A binder for this helicase from Streptomycetaceae has to satisfy two kinds of chemistry at once. The site has helices whose small alanines and larger greasy side chains lie beside charged residues, and it has a strand whose backbone offers hydrogen bonds. The binder here is a nanobody, numbered sequentially along its chain. All structures and binding outcomes come from computer prediction, and none was measured in the lab.

Target sequence: MRADRWTLTLAAAASREREGHLTVPRKHVEVVEHGGEAHEVKLGVARANARQRRATLAPERLDALTALGMRW

Starting nanobody: EVQLVESGGGTVQPGGSLRLSCEVSGTISGIIAIGWDRQAPGKQRELVATIISGIVTVYADSVKGRFAISRDKDKNTVYLEMNNLKPEDTAVYYCDVFRRSKRKGYYVTSWGQGTQVTVSS

Predicted complex (target, then binder):
Amino acid sequence: MRADRWTLTLAAAASREREGHLTVPRKHVEVVEHGGEAHEVKLGVARANARQRRATLAPERLDALTALGMRW
Amino acid sequence: EVQLVESGGGTVQPGGSLRLSCEVSGTISGIIAIGWDRQAPGKQRELVATIISGIVTVYADSVKGRFAISRDKDKNTVYLEMNNLKPEDTAVYYCDVFRRSKRKGYYVTSWGQGTQVTVSS
């Protein structure tokens, strides 16, 4: 049930590992597999939404994304 | 190919402590997250604790303040210190890694065989 909340963090980590940053186009999709299942994570949209709704993020979530290179 | 060997499981009383270890060997380049999940009988596998990119630590809400994940920087070994254990912590604990699969072209998780943790009075 809660697996999807950190799927985005894994997708962000994958993009950072590959590209060196999290500044991805809004259309960007990152494919990650966890739990034996592939997920098409709409990372570009999720990044944009997180930045727009920064004030509603849990502090731990904000800190994690910041540590991975999110620019607010 | 990555090999994951978990150890440190066992039976303890409520309030007890255990320290799990996971040794990672084989092709370790490209691992970007390593940690632990668990599965109790009849329940879905759930995240326990993970270190992501060596800089972000994520814990399940149910274990925050009681469990601590750490990594030995001289080895590819990850530890889970479990304190104040409760019966609901009873599960098989799996070490897992998140890495790029050259074959699939995207990032995947791999996990070991698991180690049993039983908390009973």
């Amino acid at each position: 049930m809660r697996a999807d909340r950190w799927t985005l963090t894994l997708a962000a980590a994958a993009s950072r590992e590959r590209e060196g940053h999290l500044t991805v186009p809004r259309k960007h999709v990152e494919v990650v597999e966890h739990g034996g299942e592939a997920h098409e994570v709409k990372l570009g949209v999720a990044r944009a939404n997180a930045r727009q709704r920064r004030a509603t993020l849990a502090p731990e979530r904000l800190d994690a994304l910041t540590a991975l290179g999110m620019r607010w | 190919e990555v090999q994951l060997v978990e150890s440190g499981g066992g039976t303890v009383q409520p309030g007890g402590s255990l320290r799990l270890s996971c040794e990672v060997s084989g092709t370790i380049s490209g691992i970007i997250a390593i940690g632990w999940d668990r599965q109790a009988p009849g329940k879905q596998r759930e995240l326990v604790a993970t270190i992501i990119s060596g800089i972000v630590t994520v814990y399940a809400d149910s274990v925050k303040g009681r469990f601590a994940i750490s990594r030995d920087k001289d080895k590819n070994t990850v530890y889970l210190e479990m304190n104040n254990l409760k019966p609901e912590d009873t599960a098989v604990y799996y070490c897992d890694v998140f890495r790029r699969s050259k074959r699939k072209g995207y990032y995947v998780t791999s996990w070991g065989q698991g180690t049993q943790v039983t908390v009973s009075s």

At the start, the nanobody's CDR1 and CDR2 loops lie against the helices, while CDR3 runs along the target strand around Glu33.

## Variant 1: CDR2 and CDR3

The swaps are Ile55Leu + Phe98Pro + Tyr106Phe + Thr109Met. The binder's Ile55 touches target Ala67, Phe98 sits on Leu10 and Val32, Tyr106 covers Val31 to Glu33, and Thr109 meets Glu33 and His34. With these swaps, the binder is predicted to bind far less avidly. No reliable complex emerges. Proline removes both an aromatic ring and a backbone NH, making it a plausible cause, though no swap is isolated.

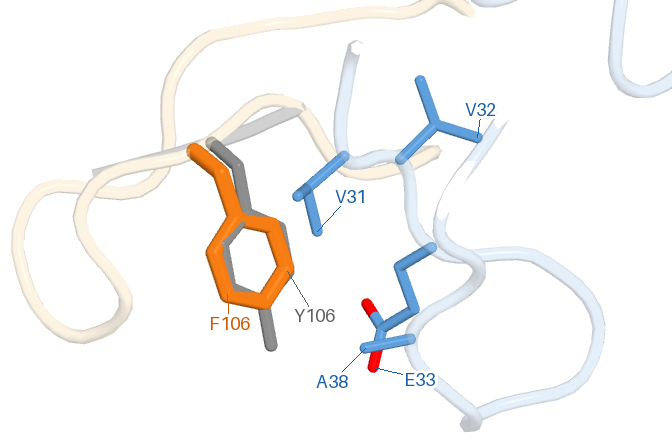
Tyr106Phe near Val31, Val32 and Glu33, with the old side chain gray, the new one orange and target residues blue. These views use one predicted model apiece and draw its polar contacts as dashes; the text goes by what most predictions agree on, which may be fewer bonds.

## Variant 2: position 108

Val108Tyr changes a CDR3 residue resting on target Glu33. When it is applied, modelled contact with the target should persist about unchanged. Tyrosine rests on the same glutamate and finds no further partner, so the extra bulk seems merely tolerated.

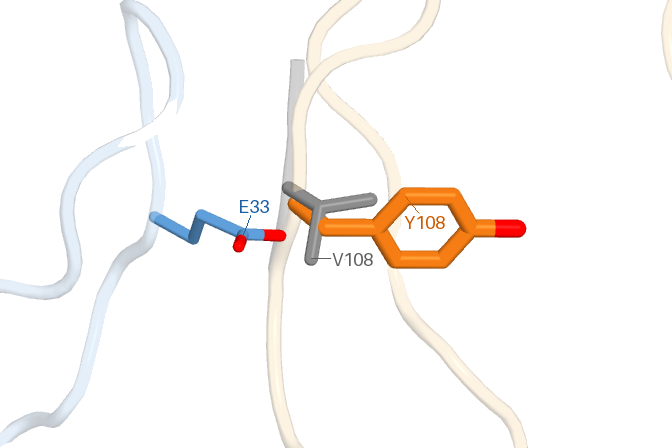
Val108Tyr beside target Glu33.

## Variant 3: across the three loops

In Ala33Val + Ser53Pro + Ile55Thr + Thr109Trp, binder Ala33 and Ser53 only graze the helices, Ile55 touches target Ala67, and Thr109 meets Glu33 and His34. The combination is predicted to be roughly neutral for binding. The nanobody shifts: Trp109 reaches target Ala3, Trp6 and Leu10, and Pro53 meets Leu68, but Thr55 lets go of Ala67. Gains and losses may cancel.

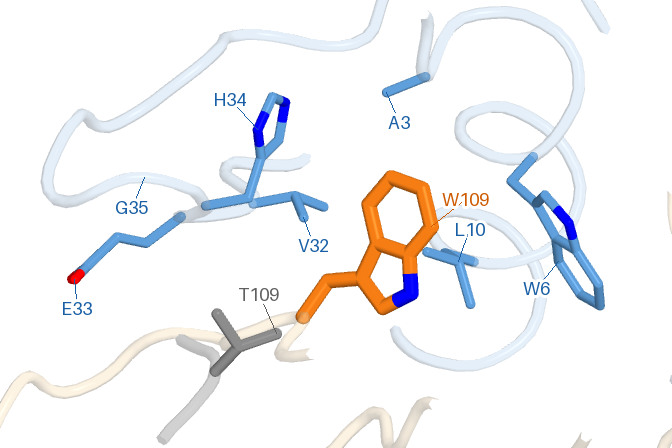
Thr109Trp among target Ala3, Trp6, Leu10 and His34.

## Variant 4: position 52

Ile52Val trims a CDR2 side chain lying on target Thr9. Under this swap, modelled binding is essentially unaffected. Valine still reaches Thr9, suggesting that the extra carbon is dispensable.

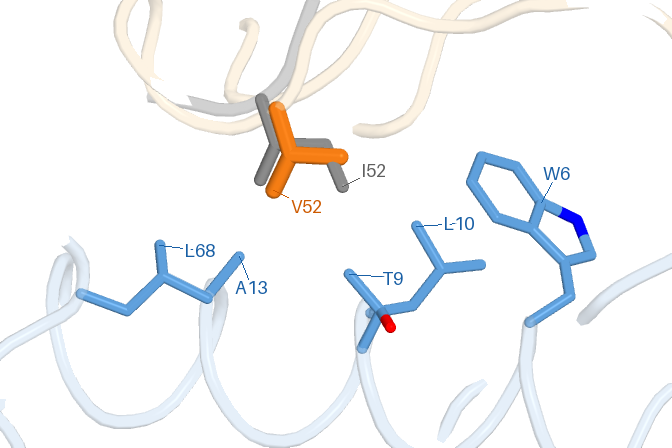
Ile52Val near target Trp6, Thr9 and Leu10.

## Variant 5: position 58

Val58Leu lengthens a CDR2 residue with no consistent target contact. With it, the binder is expected to bind more avidly. Leucine reaches target Trp6 and Thr9, probably burying helix surface that valine is too short to cover. This becomes the best design so far.

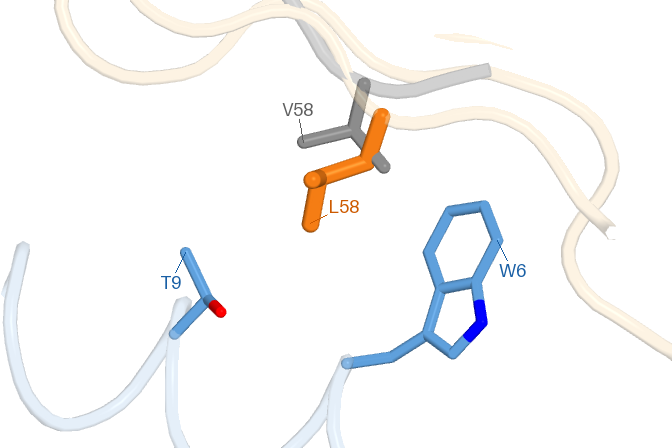
Val58Leu beside target Trp6 and Thr9.

## Variant 6: positions 32 and 107

The swaps are Ile32Met + Tyr107Arg. Ile32 in CDR1 covers target Ala13, Ala14 and Glu17, while Tyr107 touches Ala14 and pairs its backbone with Glu33. When both are applied, contact with the target is expected to weaken. The nanobody moves, Met32 trades Glu17 for Leu10, and Arg107 forms a salt bridge to Glu33 in place of the backbone bond. Binder Lys104 loses its own bridge to Glu33, so the new charge pair may only replace an existing one.

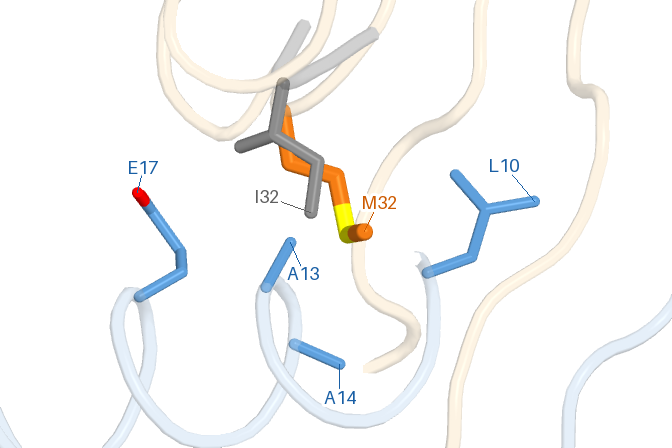
Ile32Met near target Leu10, Ala13, Ala14 and Glu17.

## Variant 7: position 106

Tyr106Gly removes the ring that lies across target Val31, Val32 and Glu33. The swap is predicted to be unfavorable for binding. Glycine scarcely reaches Val31. Lost cover over the strand and a more flexible loop probably outweigh a new salt bridge from binder Arg100 to target Glu17.

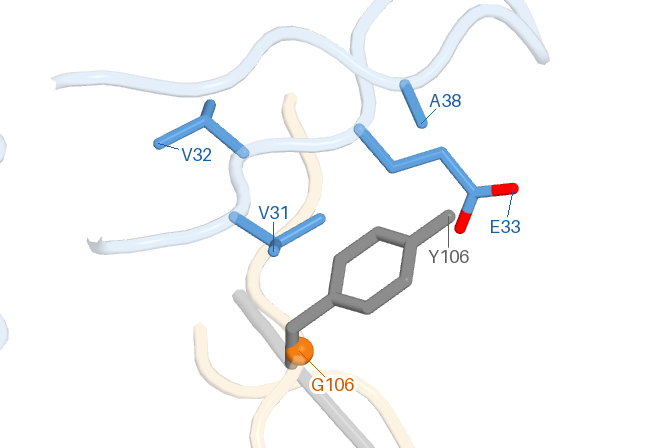
Tyr106Gly beside target Val31, Val32 and Glu33.

## Variant 8: position 98

Phe98Met alters the CDR3 residue that spans helix and strand at target Leu10 and Val32. Under this swap, predicted binding is better. Methionine keeps both contacts and adds His34, while binder Arg100 pairs with target Glu17 and Ile55 reaches Leu68. A flexible side chain may help this version of the loop settle. Met98 joins Leu58 in the best design so far.

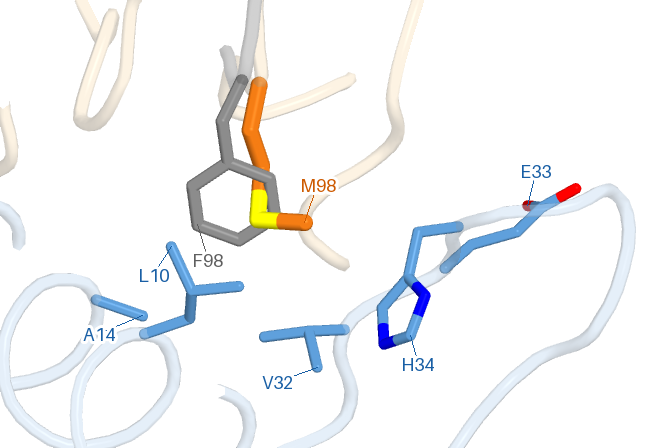
Phe98Met among target Leu10, Val32 and His34.

## Variant 9: along CDR3

The swaps are Met98Phe + Arg100Tyr + Tyr107Val + Thr109Ser. Met98 touches target Leu10, Val32 and His34, and Arg100 meets Glu17 and Arg18. Tyr107 contacts Ala14, Glu17 and Val32 and pairs its backbone with Val31 and Glu33, while Thr109 holds Glu33 and His34. With these swaps, the binder is predicted to bind more avidly.

Phe98 now reaches His34 too, so that contact does not require methionine. Tyr100 lies on Glu17 and Arg18, Val107 leaves the helix but keeps the strand, and Ser109 preserves threonine's contacts. Binder Asp96 gains a hydrogen bond to His34. The salt bridges from positions 100 and 104 disappear, suggesting that neither is essential. This comparison cannot apportion credit, and all four swaps carry forward.

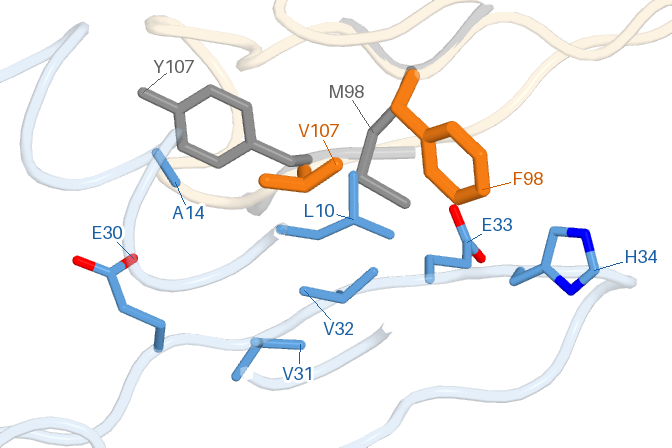
Tyr107Val + Met98Phe near target Leu10, Ala14 and the strand from Glu30 to His34.

## Variant 10: position 56

Val56Thr puts a hydroxyl into a CDR2 side chain touching target Ala64 and Leu68. When it is applied, modelled contact with the target should weaken. Threonine keeps Ala64 but loses Leu68. The two residues have nearly the same shape, so polarity on this greasy patch is the likely cost.

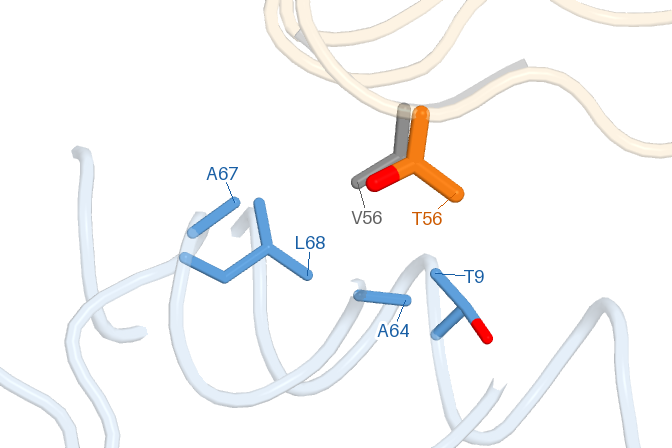
Val56Thr near target Ala64, Ala67 and Leu68.

## Variant 11: positions 33, 56, 100 and 106

In Ala33Glu + Val56Lys + Tyr100Asp + Tyr106His, binder Ala33 brushes target Leu10, Val56 touches Ala64 and Leu68, Tyr100 lies on Glu17 and Arg18, and Tyr106 covers Val31 and Glu33. The set is predicted to be highly unfavorable for binding. The nanobody finds no dependable placement. Charges facing nonpolar surface, or aspartate beside Glu17, could each be responsible.

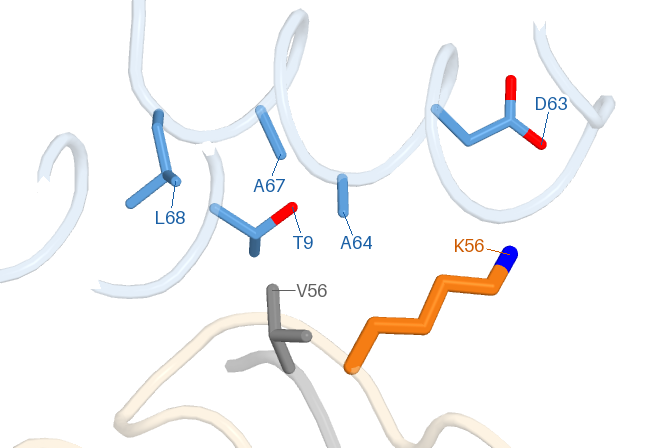
Val56Lys near target Asp63, Ala64, Ala67 and Leu68.

## Variant 12: positions 55 and 107

The swaps are Ile55Val + Val107Pro. Ile55 touches target Ala67, and Val107 rests on Val32 while pairing its backbone with Val31 and Glu33. Under these swaps, modelled binding is much worse. Val55 still touches Ala67, but Pro107 loses the bond to Val31, and binder Asp96 and Phe98 release His34. Proline has no backbone NH to donate, which makes it the likelier cause.

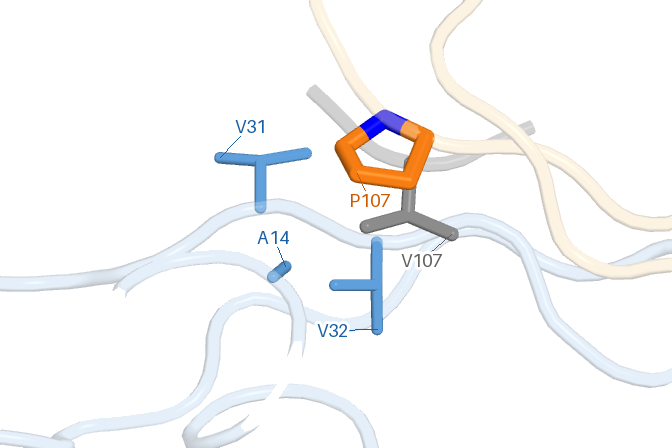
Val107Pro near target Ala14, Val31 and Val32.

## Variant 13: position 100

Tyr100Pro replaces the ring lying on target Glu17 and Arg18. With it, the binder is expected to bind less avidly. Proline touches both residues and adds Ala14, so the contacts do not readily explain the decline. A constrained CDR3 backbone is one possibility.

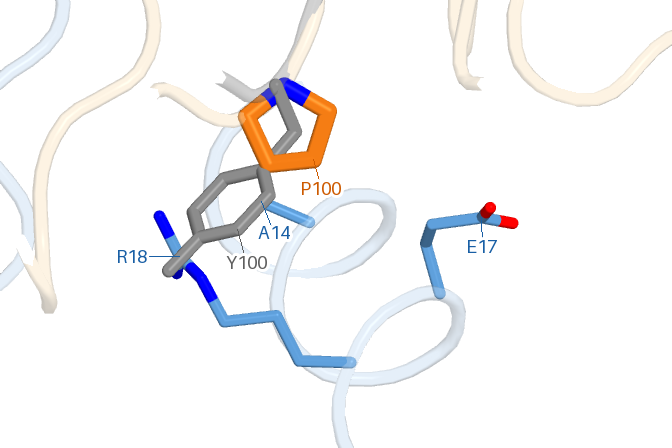
Tyr100Pro beside target Ala14, Glu17 and Arg18.

## Variant 14: position 107

Val107Tyr restores the starting residue where valine holds the target strand from Val31 to Glu33. When it is applied, contact with the target is predicted to weaken. Tyrosine leans onto Ala14 and Glu17, losing Val32 and the backbone bond to Val31, while Asp96 and Phe98 release His34. This single swap supports valine's part in variant 9. In this version of the loop, the larger ring seems to pull CDR3 out of its best fit along the strand.

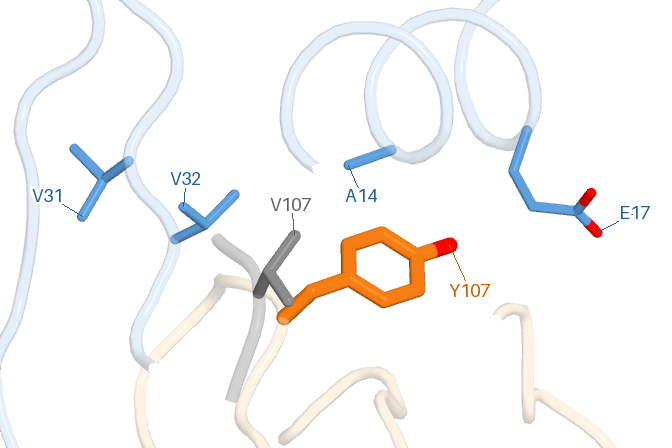
Val107Tyr among target Ala14, Glu17, Val31 and Val32.

## Variant 15: CDR1 and CDR3

The swaps are Ile32Leu + Phe98Leu + Val107Ile + Ser109Tyr. Ile32 covers target Ala13, Ala14 and Glu17, Phe98 touches Leu10, Val32 and His34, and Val107 and Ser109 pair with the strand. The combination is predicted to be strongly unfavorable for binding. No trustworthy complex is obtained, so contacts cannot identify the cause. Reshaping several packed side chains together may be too much, even when most swaps look conservative.

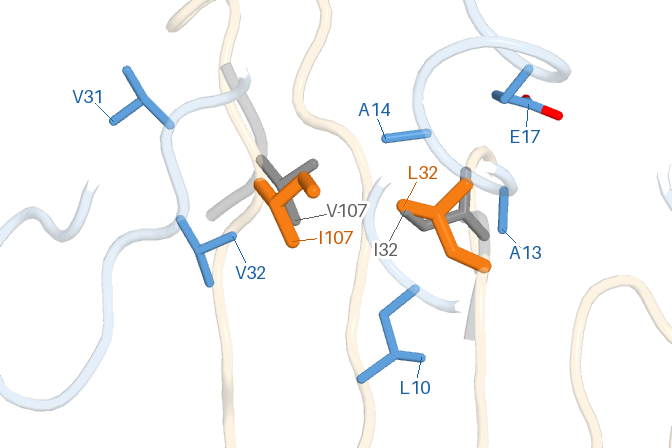
Val107Ile + Ile32Leu near target Ala13, Ala14, Glu17, Val31 and Val32.

## Variant 16: position 96

Asp96Glu lengthens a CDR3 residue that hydrogen-bonds to target His34. Under this swap, predicted binding is largely unaffected. Glutamate reaches the backbone of Gly35 instead, while Ser109 loses backbone bonds with Glu33. This end of the strand apparently accepts more than one arrangement.

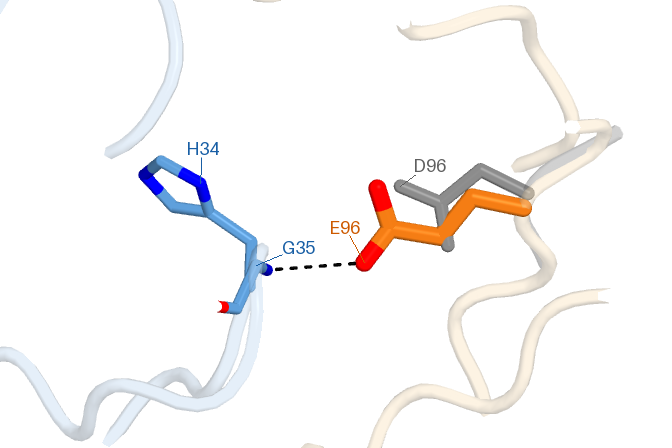
Asp96Glu beside target His34 and Gly35.

## Variant 17: positions 34, 58, 107 and 109

In Ile34Met + Leu58Val + Val107Tyr + Ser109Thr, binder Ile34 has no regular target contact, Leu58 covers Trp6 and Thr9, and Val107 and Ser109 hold the strand. With these swaps, the binder is predicted to bind far less avidly. Met34 stays clear of the target, Val58 falls short of the helix, Tyr107 again loses Val31, and Thr109 keeps its backbone pairing with Glu33. Variants 5 and 14 suggest that the reversions at 58 and 107 both contribute.

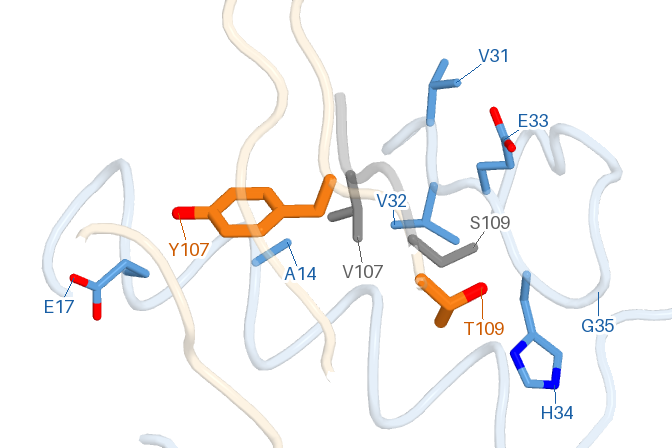
Val107Tyr + Ser109Thr near target Ala14, Glu17 and the stretch from Val31 to Gly35.

## Variant 18: positions 96 and 102

The swaps are Asp96Asn + Lys102Arg. Asp96 hydrogen-bonds to target His34, and Lys102 has no lasting contact. When both are applied, contact with the target is expected to strengthen. Asn96 only skims His34, but framework Trp111 now rests on it, and Arg102 hydrogen-bonds to the backbone of target Glu17. The new bond, the new packing or the removal of a negative charge could explain the gain. Both swaps are kept.

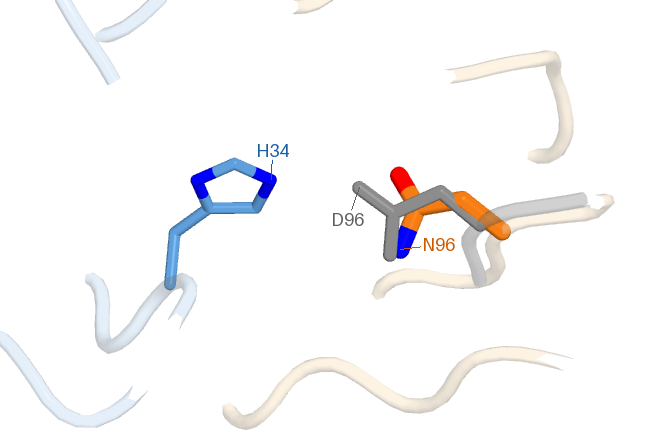
Asp96Asn beside target His34.

## What the predictions favor

Variant 18 is the best design overall, with a confidently modelled interface and far better predicted binding than the start. It carries Val58Leu + Asp96Asn + Arg100Tyr + Lys102Arg + Tyr107Val + Thr109Ser.

Final nanobody: EVQLVESGGGTVQPGGSLRLSCEVSGTISGIIAIGWDRQAPGKQRELVATIISGIVTLYADSVKGRFAISRDKDKNTVYLEMNNLKPEDTAVYYCNVFRYSRRKGYVVSSWGQGTQVTVSS

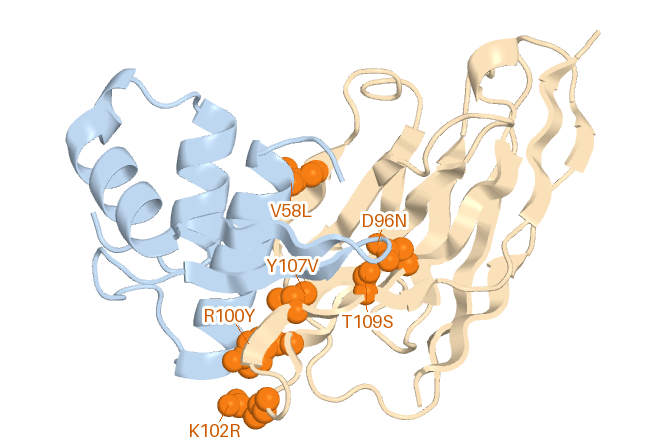
The final complex, with the target pale blue, the binder pale orange and side chains that differ from the start as orange spheres.

On the helices, the predictions favor nonpolar side chains with enough reach: binder Leu58 on target Trp6 and Thr9, Val56 on Ala64 and Leu68, and isoleucine or valine at 52 on Thr9. Ile32 remains over Ala13, Ala14 and Glu17, though it is never changed alone. Phenylalanine or methionine at 98 links target Leu10 to Val32 and His34.

Along the strand, they favor compact Val107 pairing its backbone with Val31 and Glu33, and the ring of Tyr106 covering those residues. Ser109 continues the pairing. Tyr100 on target Arg18, Arg102 on the Glu17 backbone and Asn96 near His34 also belong to the preferred design, but each arrives with other swaps.

The predictions argue against polarity at 56, glycine at 106, tyrosine at 107 in the remodelled loop, and proline in CDR3, most directly at 100. Salt bridges to target Glu17 or Glu33 appear less useful than close nonpolar packing and a well-paired strand.